# Shaping a nanobody against a Lactococcus DUF2969 protein

The target is a DUF2969 domain-containing protein from Lactococcus, and the sequence here may cover just one domain of it.

Target sequence: MSKKKDTELEIIDTADGAVIKSGKKTIAEIKEKSGNFVIVFSGKEIATVTSFEAALEEAIMAYNLSI

Starting nanobody: DVQLVESGGGLVQAGGSLRLSCAASGFISSYNLMYWGRQAPGKGREWVSDISSDGSRTYYASSVKGRFTISRDNAKNTLYLQMNNLKPEDTALYYCVKVLEVSRTLIIEVWGQGTQVTVSS

The target's site combines a helical face, running from E53 to L65 and mixing glutamates with hydrophobic residues, and a strand from E8 to D13, preceded by loop residue T7. All structures and changes in binding described here are computed from a model, and none is measured.

Each round mutates the current lead, initially the starting nanobody. Numbering is sequential along each chain, and residues belong to the nanobody unless marked as the target's.

## The helical face and the strand

What do L33P and T105R do to the starting design? Predicted affinity falls. L33 lies against target E57, I60 and M61, while T105 pairs its backbone with target I11. The variant cannot be placed reliably, so its contacts are unknown, though proline may distort CDR1.

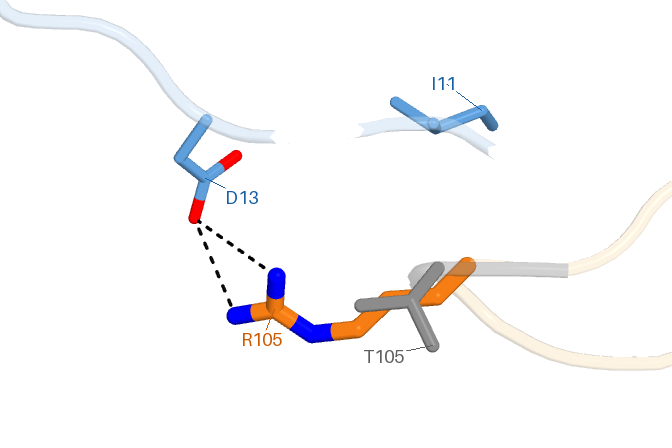
T105R near target I11 and D13, with the old side chain in gray, the new one in orange and target residues in blue. Dashes in these pictures mark polar contacts in a single prediction; a bond that most other predictions lack is treated as absent in the text.

How does S52L fare alongside I107H? The modelled interaction gets weaker. S52 touches target M61, and I107 rests on target I11, L56 and I60. No dependable pose emerges, but a polar histidine plausibly suits that hydrophobic patch poorly.

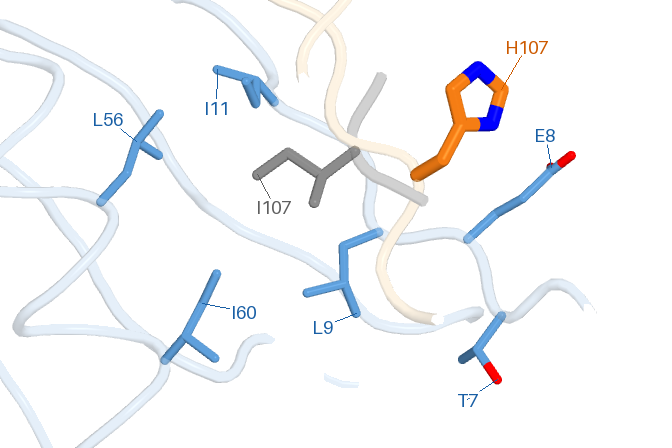
I107H, laid onto the earlier design's pose, near target L9, I11, L56 and I60.

What follows from L33Y with R57K? The nanobody is less likely to bind, by the model. Lysine retains the charge with which R57 pairs with target E57 and E58, whereas tyrosine adds bulk against the helix. That makes L33Y the likelier cause, although the new arrangement is uncertain.

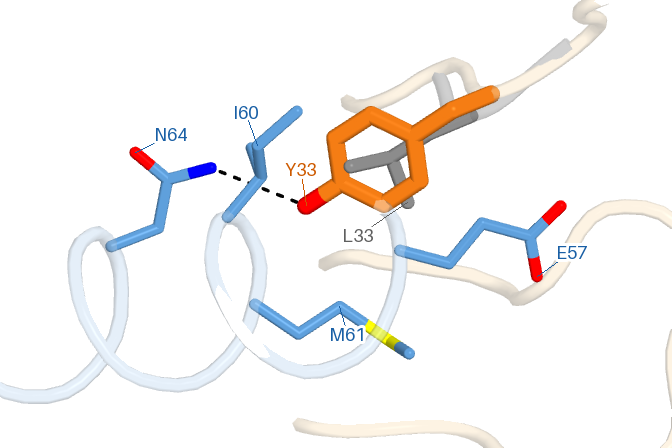
L33Y beside target E57, I60, M61 and N64.

And if L33V comes with I51D? Predicted affinity falls sharply. Valine shortens the side chain reaching the target helix. I51 only grazes target M61, but this position usually faces the nanobody's core, where a charge could disturb the fold. Without a trustworthy pose, both explanations remain inferences.

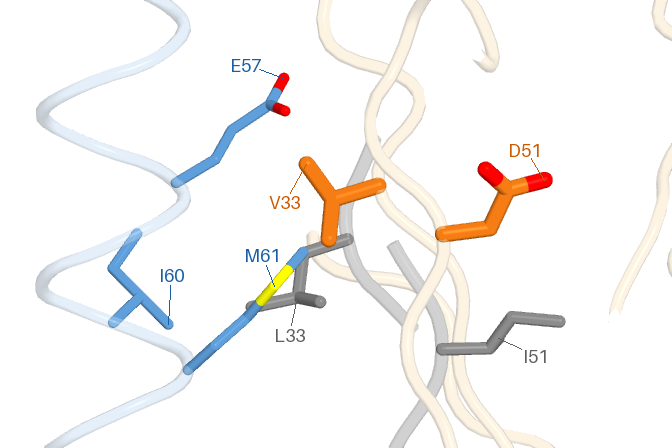
L33V and I51D with target E57, I60 and M61.

What is the effect of Y31F plus I108K? The modelled interface improves, and this variant becomes the current lead. F31 stays against target E53, L56 and E57, giving up tyrosine's contact with target I60 and its hydrogen bond to the target E57 backbone. Position 108 loses contact with target K4 but gains a salt bridge to target E8, and R104 forms another with target D13. Charge pairing along this acidic strand may help, though neither mutation is tested alone.

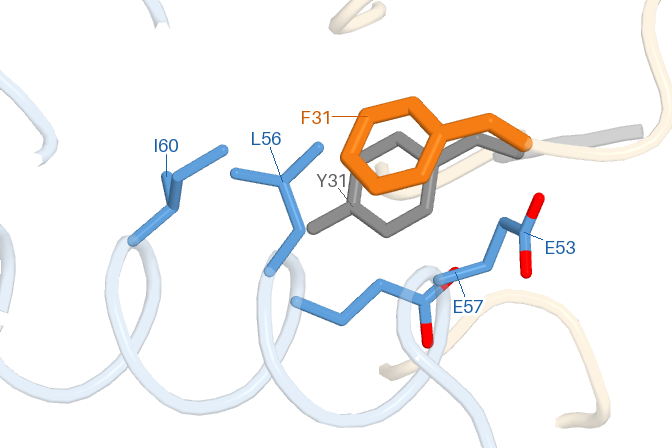
Y31F among target E53, L56, E57 and I60.

Where do S53Y and I107N take the design? The modelled interaction weakens. Y53 keeps its backbone hydrogen bond to target E57 but lacks serine's side-chain bond. N107 still bonds to the backbone of target L9, yet leaves target I11, L56 and I60, and E109 loses its backbone pairing with target T7. Asparagine seems a poor cover for the nonpolar surface between strand and helix.

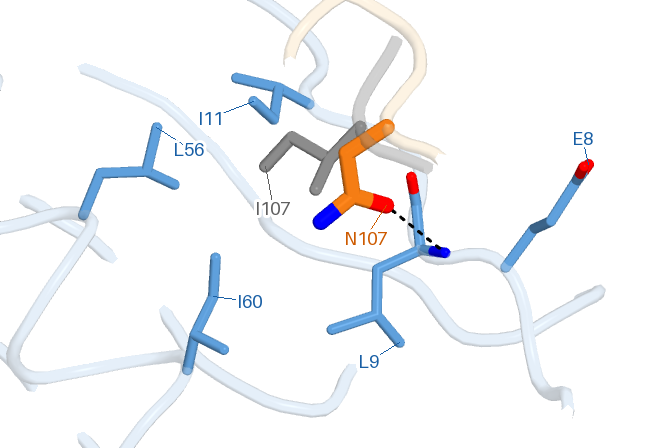
I107N with target L9, I11, L56 and I60.

How does the model judge L33Y with I107Q? It finds binding far less likely. Both original side chains are aliphatic and meet target I60, and both replacements bring polar groups. The variant's position is unresolved, so disruption of this hydrophobic centre is only a plausible reading.

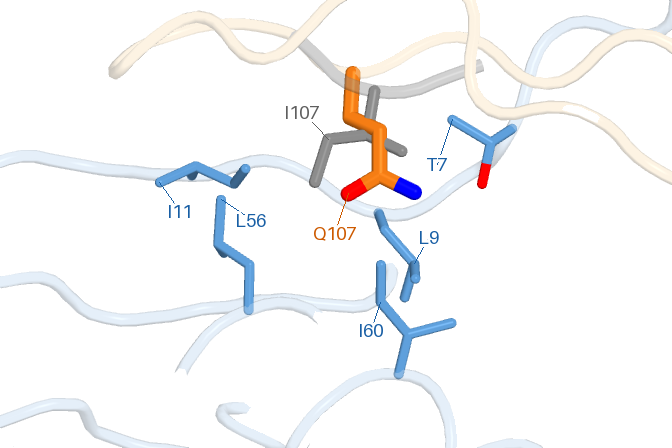
I107Q near target L9, I11, L56 and I60.

## Around target I60, M61 and N64

What happens when Y59S accompanies E109F? Predicted affinity drops. S59 loses tyrosine's hydrogen bond to target E58 and scarcely reaches target M61. F109 keeps the backbone bond to target T7 and spreads onto target L9, I60, Y63 and N64. Those added contacts may fail to repay the loss of the ring at 59.

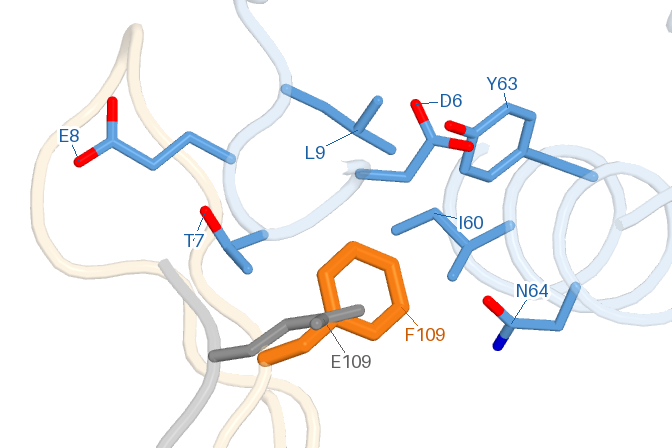
E109F with target T7, L9, I60, Y63 and N64.

What comes of pairing L33Y with V99F? The modelled interface deteriorates. Y33 retains leucine's partners and adds a hydrogen bond to target N64, while F99 settles onto target I60, which valine only brushed. However, I107 loses its own contact with target I60, suggesting that the rings crowd out existing packing.

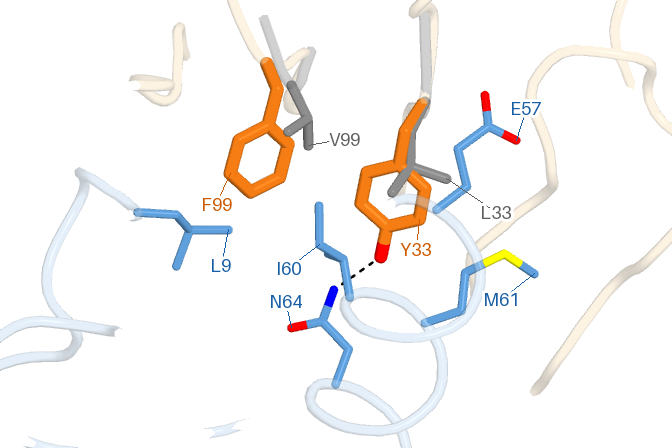
L33Y and V99F near target L9, E57, I60, M61 and N64.

How do F31I and K108Q compare with the current lead? Predicted affinity is about the same, and the lead is retained. I31 touches target L56 and E57 but no longer target E53. Q108 replaces the salt bridge to target E8 with a hydrogen bond, and R104's bridge to target D13 disappears. Neither bridge appears essential.

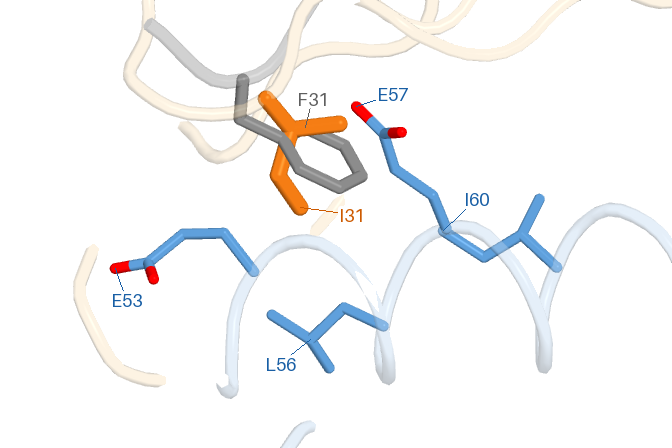
F31I against target E53, L56, E57 and I60.

What about S53R together with E109N? The modelled interaction gets much weaker. R53 loses serine's hydrogen bonds to target E57 and finds no lasting partner. N109 holds the backbone bond to target T7 and bonds to target N64, but W47 parts from that residue, F31 from target L56, and R57 no longer lies against target E58. Even near glutamates, a small side chain at 53 may matter more than positive charge.

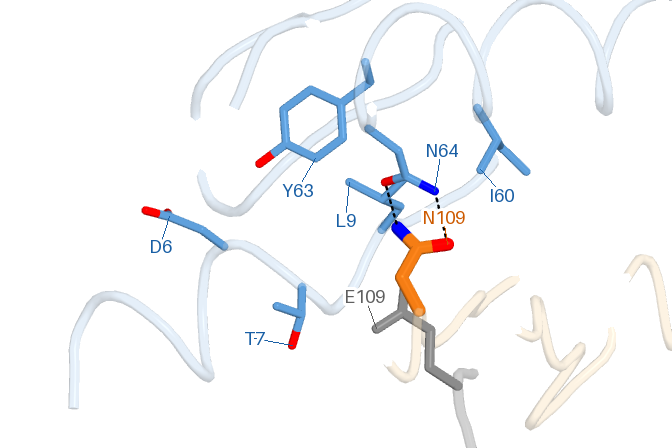
E109N near target T7, L9, I60, Y63 and N64.

How does the interface respond to L33I and L106I? Predicted affinity falls steeply. I33 keeps target E57 and I60 but misses target M61, while I106 touches target E8 as leucine did. R104's bridge to target D13 also goes, a loss tolerated earlier. Branching nearer the backbone at 33 may spoil the fit, though the contact changes look modest for so large an effect.

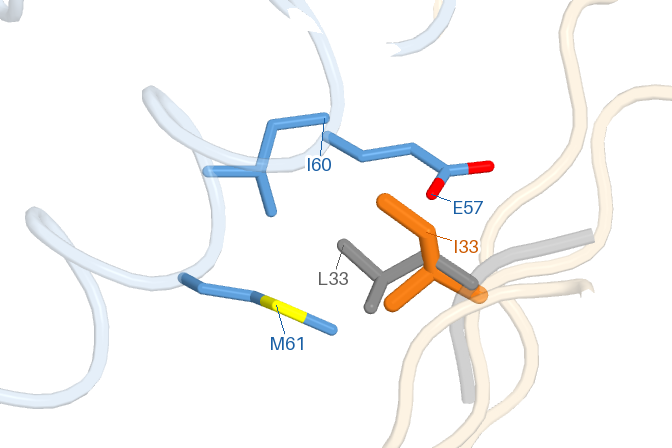
L33I beside target E57, I60 and M61.

What results from D50Y with R104N? Binding becomes much less likely, by the model. D50 sits against target M61 and hydrogen-bonds to target N64, and R104 pairs with target D13. The variant has no reliable placement, but tyrosine may be too large for the space aspartate occupies.

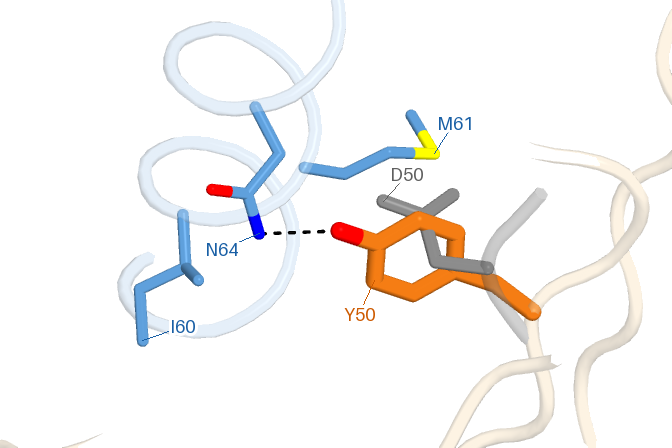
D50Y near target I60, M61 and N64.

## The strand–helix junction and the acidic rim

What do T58W and I107L bring? Predicted affinity rises, and both mutations pass into the current lead. L107 preserves the backbone bond to target L9 and the packing with target L9, I11 and I60, though not L56. W58, like threonine, hardly meets target M61. The contacts do not explain the gain.

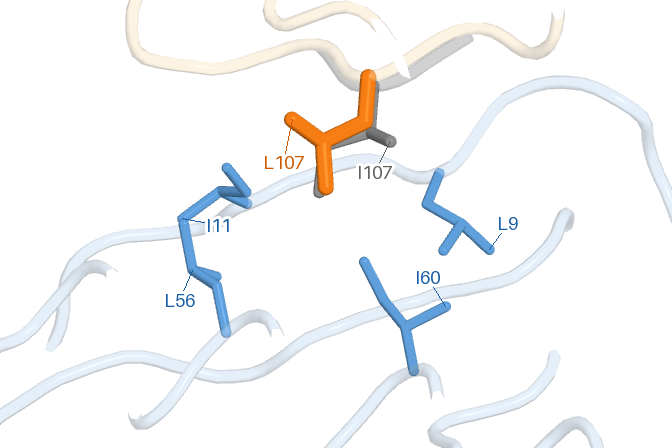
I107L among target L9, I11, L56 and I60.

How does F31Y perform with Y59L? The modelled interface gets worse. The restored tyrosine only skims target E57, whereas phenylalanine also covered target E53 and L56. L59 still meets target M61, and R57 shifts its packing there from target E58. A hydroxyl at 31 may be unhelpful, but the lost ring at 59 could also contribute.

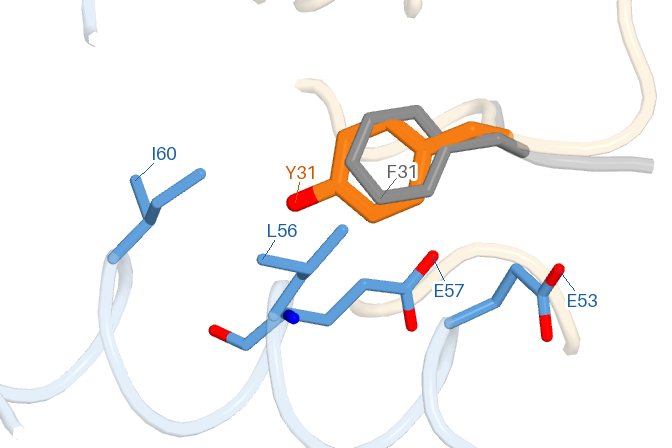
F31Y with target E53, L56, E57 and I60.

What does the model make of L107I plus E109R? The modelled interaction weakens greatly. I107 maintains the backbone bond to target L9, while R109 lies against target D6 and T7 without the backbone bond to the latter. Since earlier leads carry isoleucine, the size of the fall may reflect arginine loosening this end of the strand pairing.

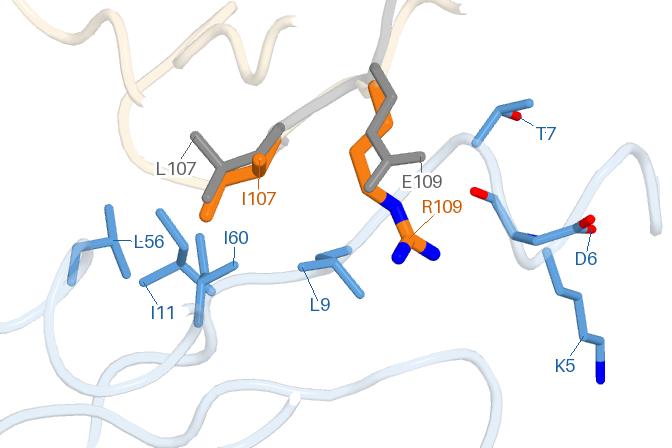
L107I and E109R near target D6, T7, L9, I11, L56 and I60.

Which way do R57L and L106D move predicted affinity? It falls. L57 touches target E58 and M61 but cannot form arginine's salt bridge. D106 loses leucine's contact with target E8, and the backbone bonds from T105 to target I11 and from L107 to target L9 vanish. Repulsion from the acidic strand could be peeling CDR3 away.

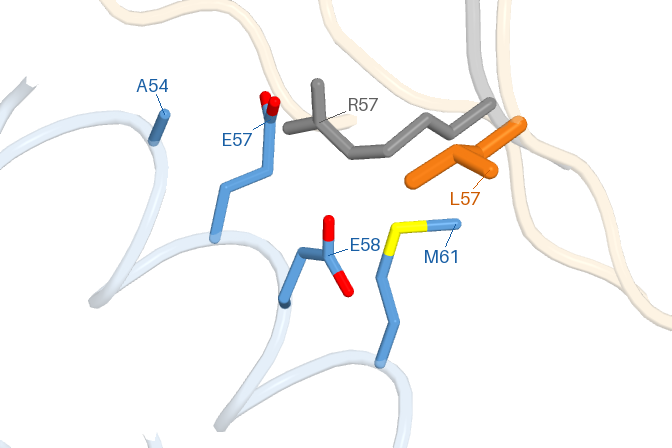
R57L beside target A54, E57, E58 and M61.

Where does F31I with E109I leave the design? The modelled interaction is essentially unchanged, so neither mutation is kept. I31 meets the same residues as phenylalanine, and I109 adds contact with target L9 while holding the backbone bond to target T7. Meanwhile, L107 loses its packing with target I60 and K108 with target E8, so gains and losses may cancel.

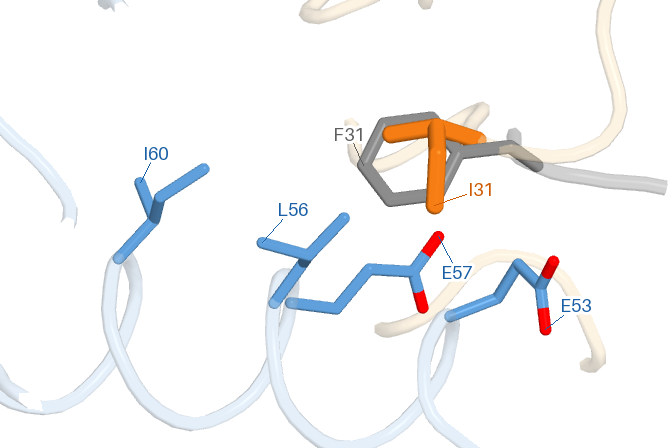
F31I near target E53, L56, E57 and I60.

What happens with R57K and E101L? The modelled interaction gets stronger, making this the current lead. K57 preserves the packing and salt bridge with target E58. E101 had no stable partner, whereas L101 rests on target E53 and L56. Replacing an acid near the acidic helix with a hydrophobic side chain is a plausible benefit, although the two mutations are not separated.

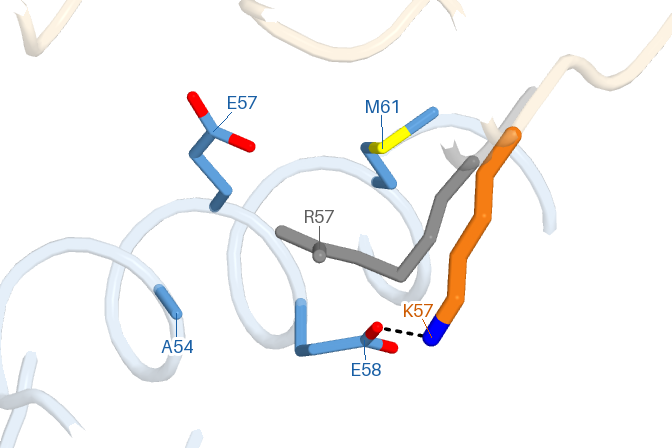
R57K with target A54, E57, E58 and M61.

## The whole interface

The best design carries Y31F, R57K, T58W, E101L, I107L and I108K. It is far more likely to bind than the start, by the model, and its interface is predicted with moderate confidence.

Its sequence: DVQLVESGGGLVQAGGSLRLSCAASGFISSFNLMYWGRQAPGKGREWVSDISSDGSKWYYASSVKGRFTISRDNAKNTLYLQMNNLKPEDTALYYCVKVLLVSRTLLKEVWGQGTQVTVSS

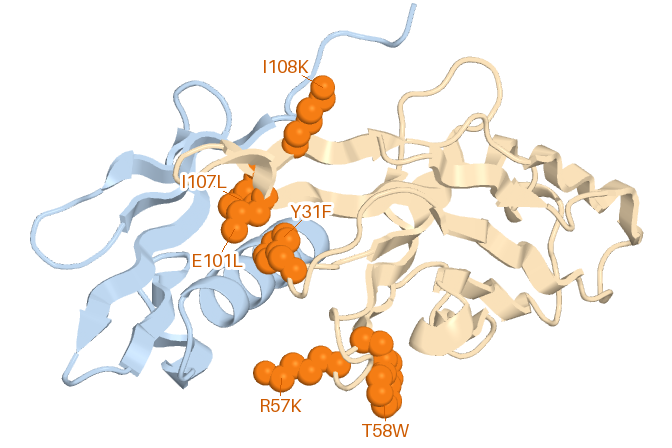
The whole final complex, with the target in pale blue, the nanobody in pale orange and side chains that differ from the start as orange spheres.

Because the mutations come in pairs, preferences at single positions are inferred. On the helix, the predictions favor leucine at 33 over target E57, I60 and M61, with nonpolar side chains near target E53 and L56: phenylalanine or isoleucine at 31 and leucine at 101. W47 and Y59 cover the stretch from target M61 to L65. Compact polar residues supply hydrogen bonds, S53 to target E57 and D50 to target N64, and a positive residue at 57 meets target E58.

Along the strand, the predictions favor backbone pairing of 105, 107 and 109 with target I11, L9 and T7, anchored by an aliphatic side chain such as leucine at 107. Lysine or glutamine suits 108, beside target E8. They disfavor polar residues at 107, acid at 51 or 106, bulk at 50 or 53, arginine at 109, loss of the ring at 59, and every replacement tried for L33.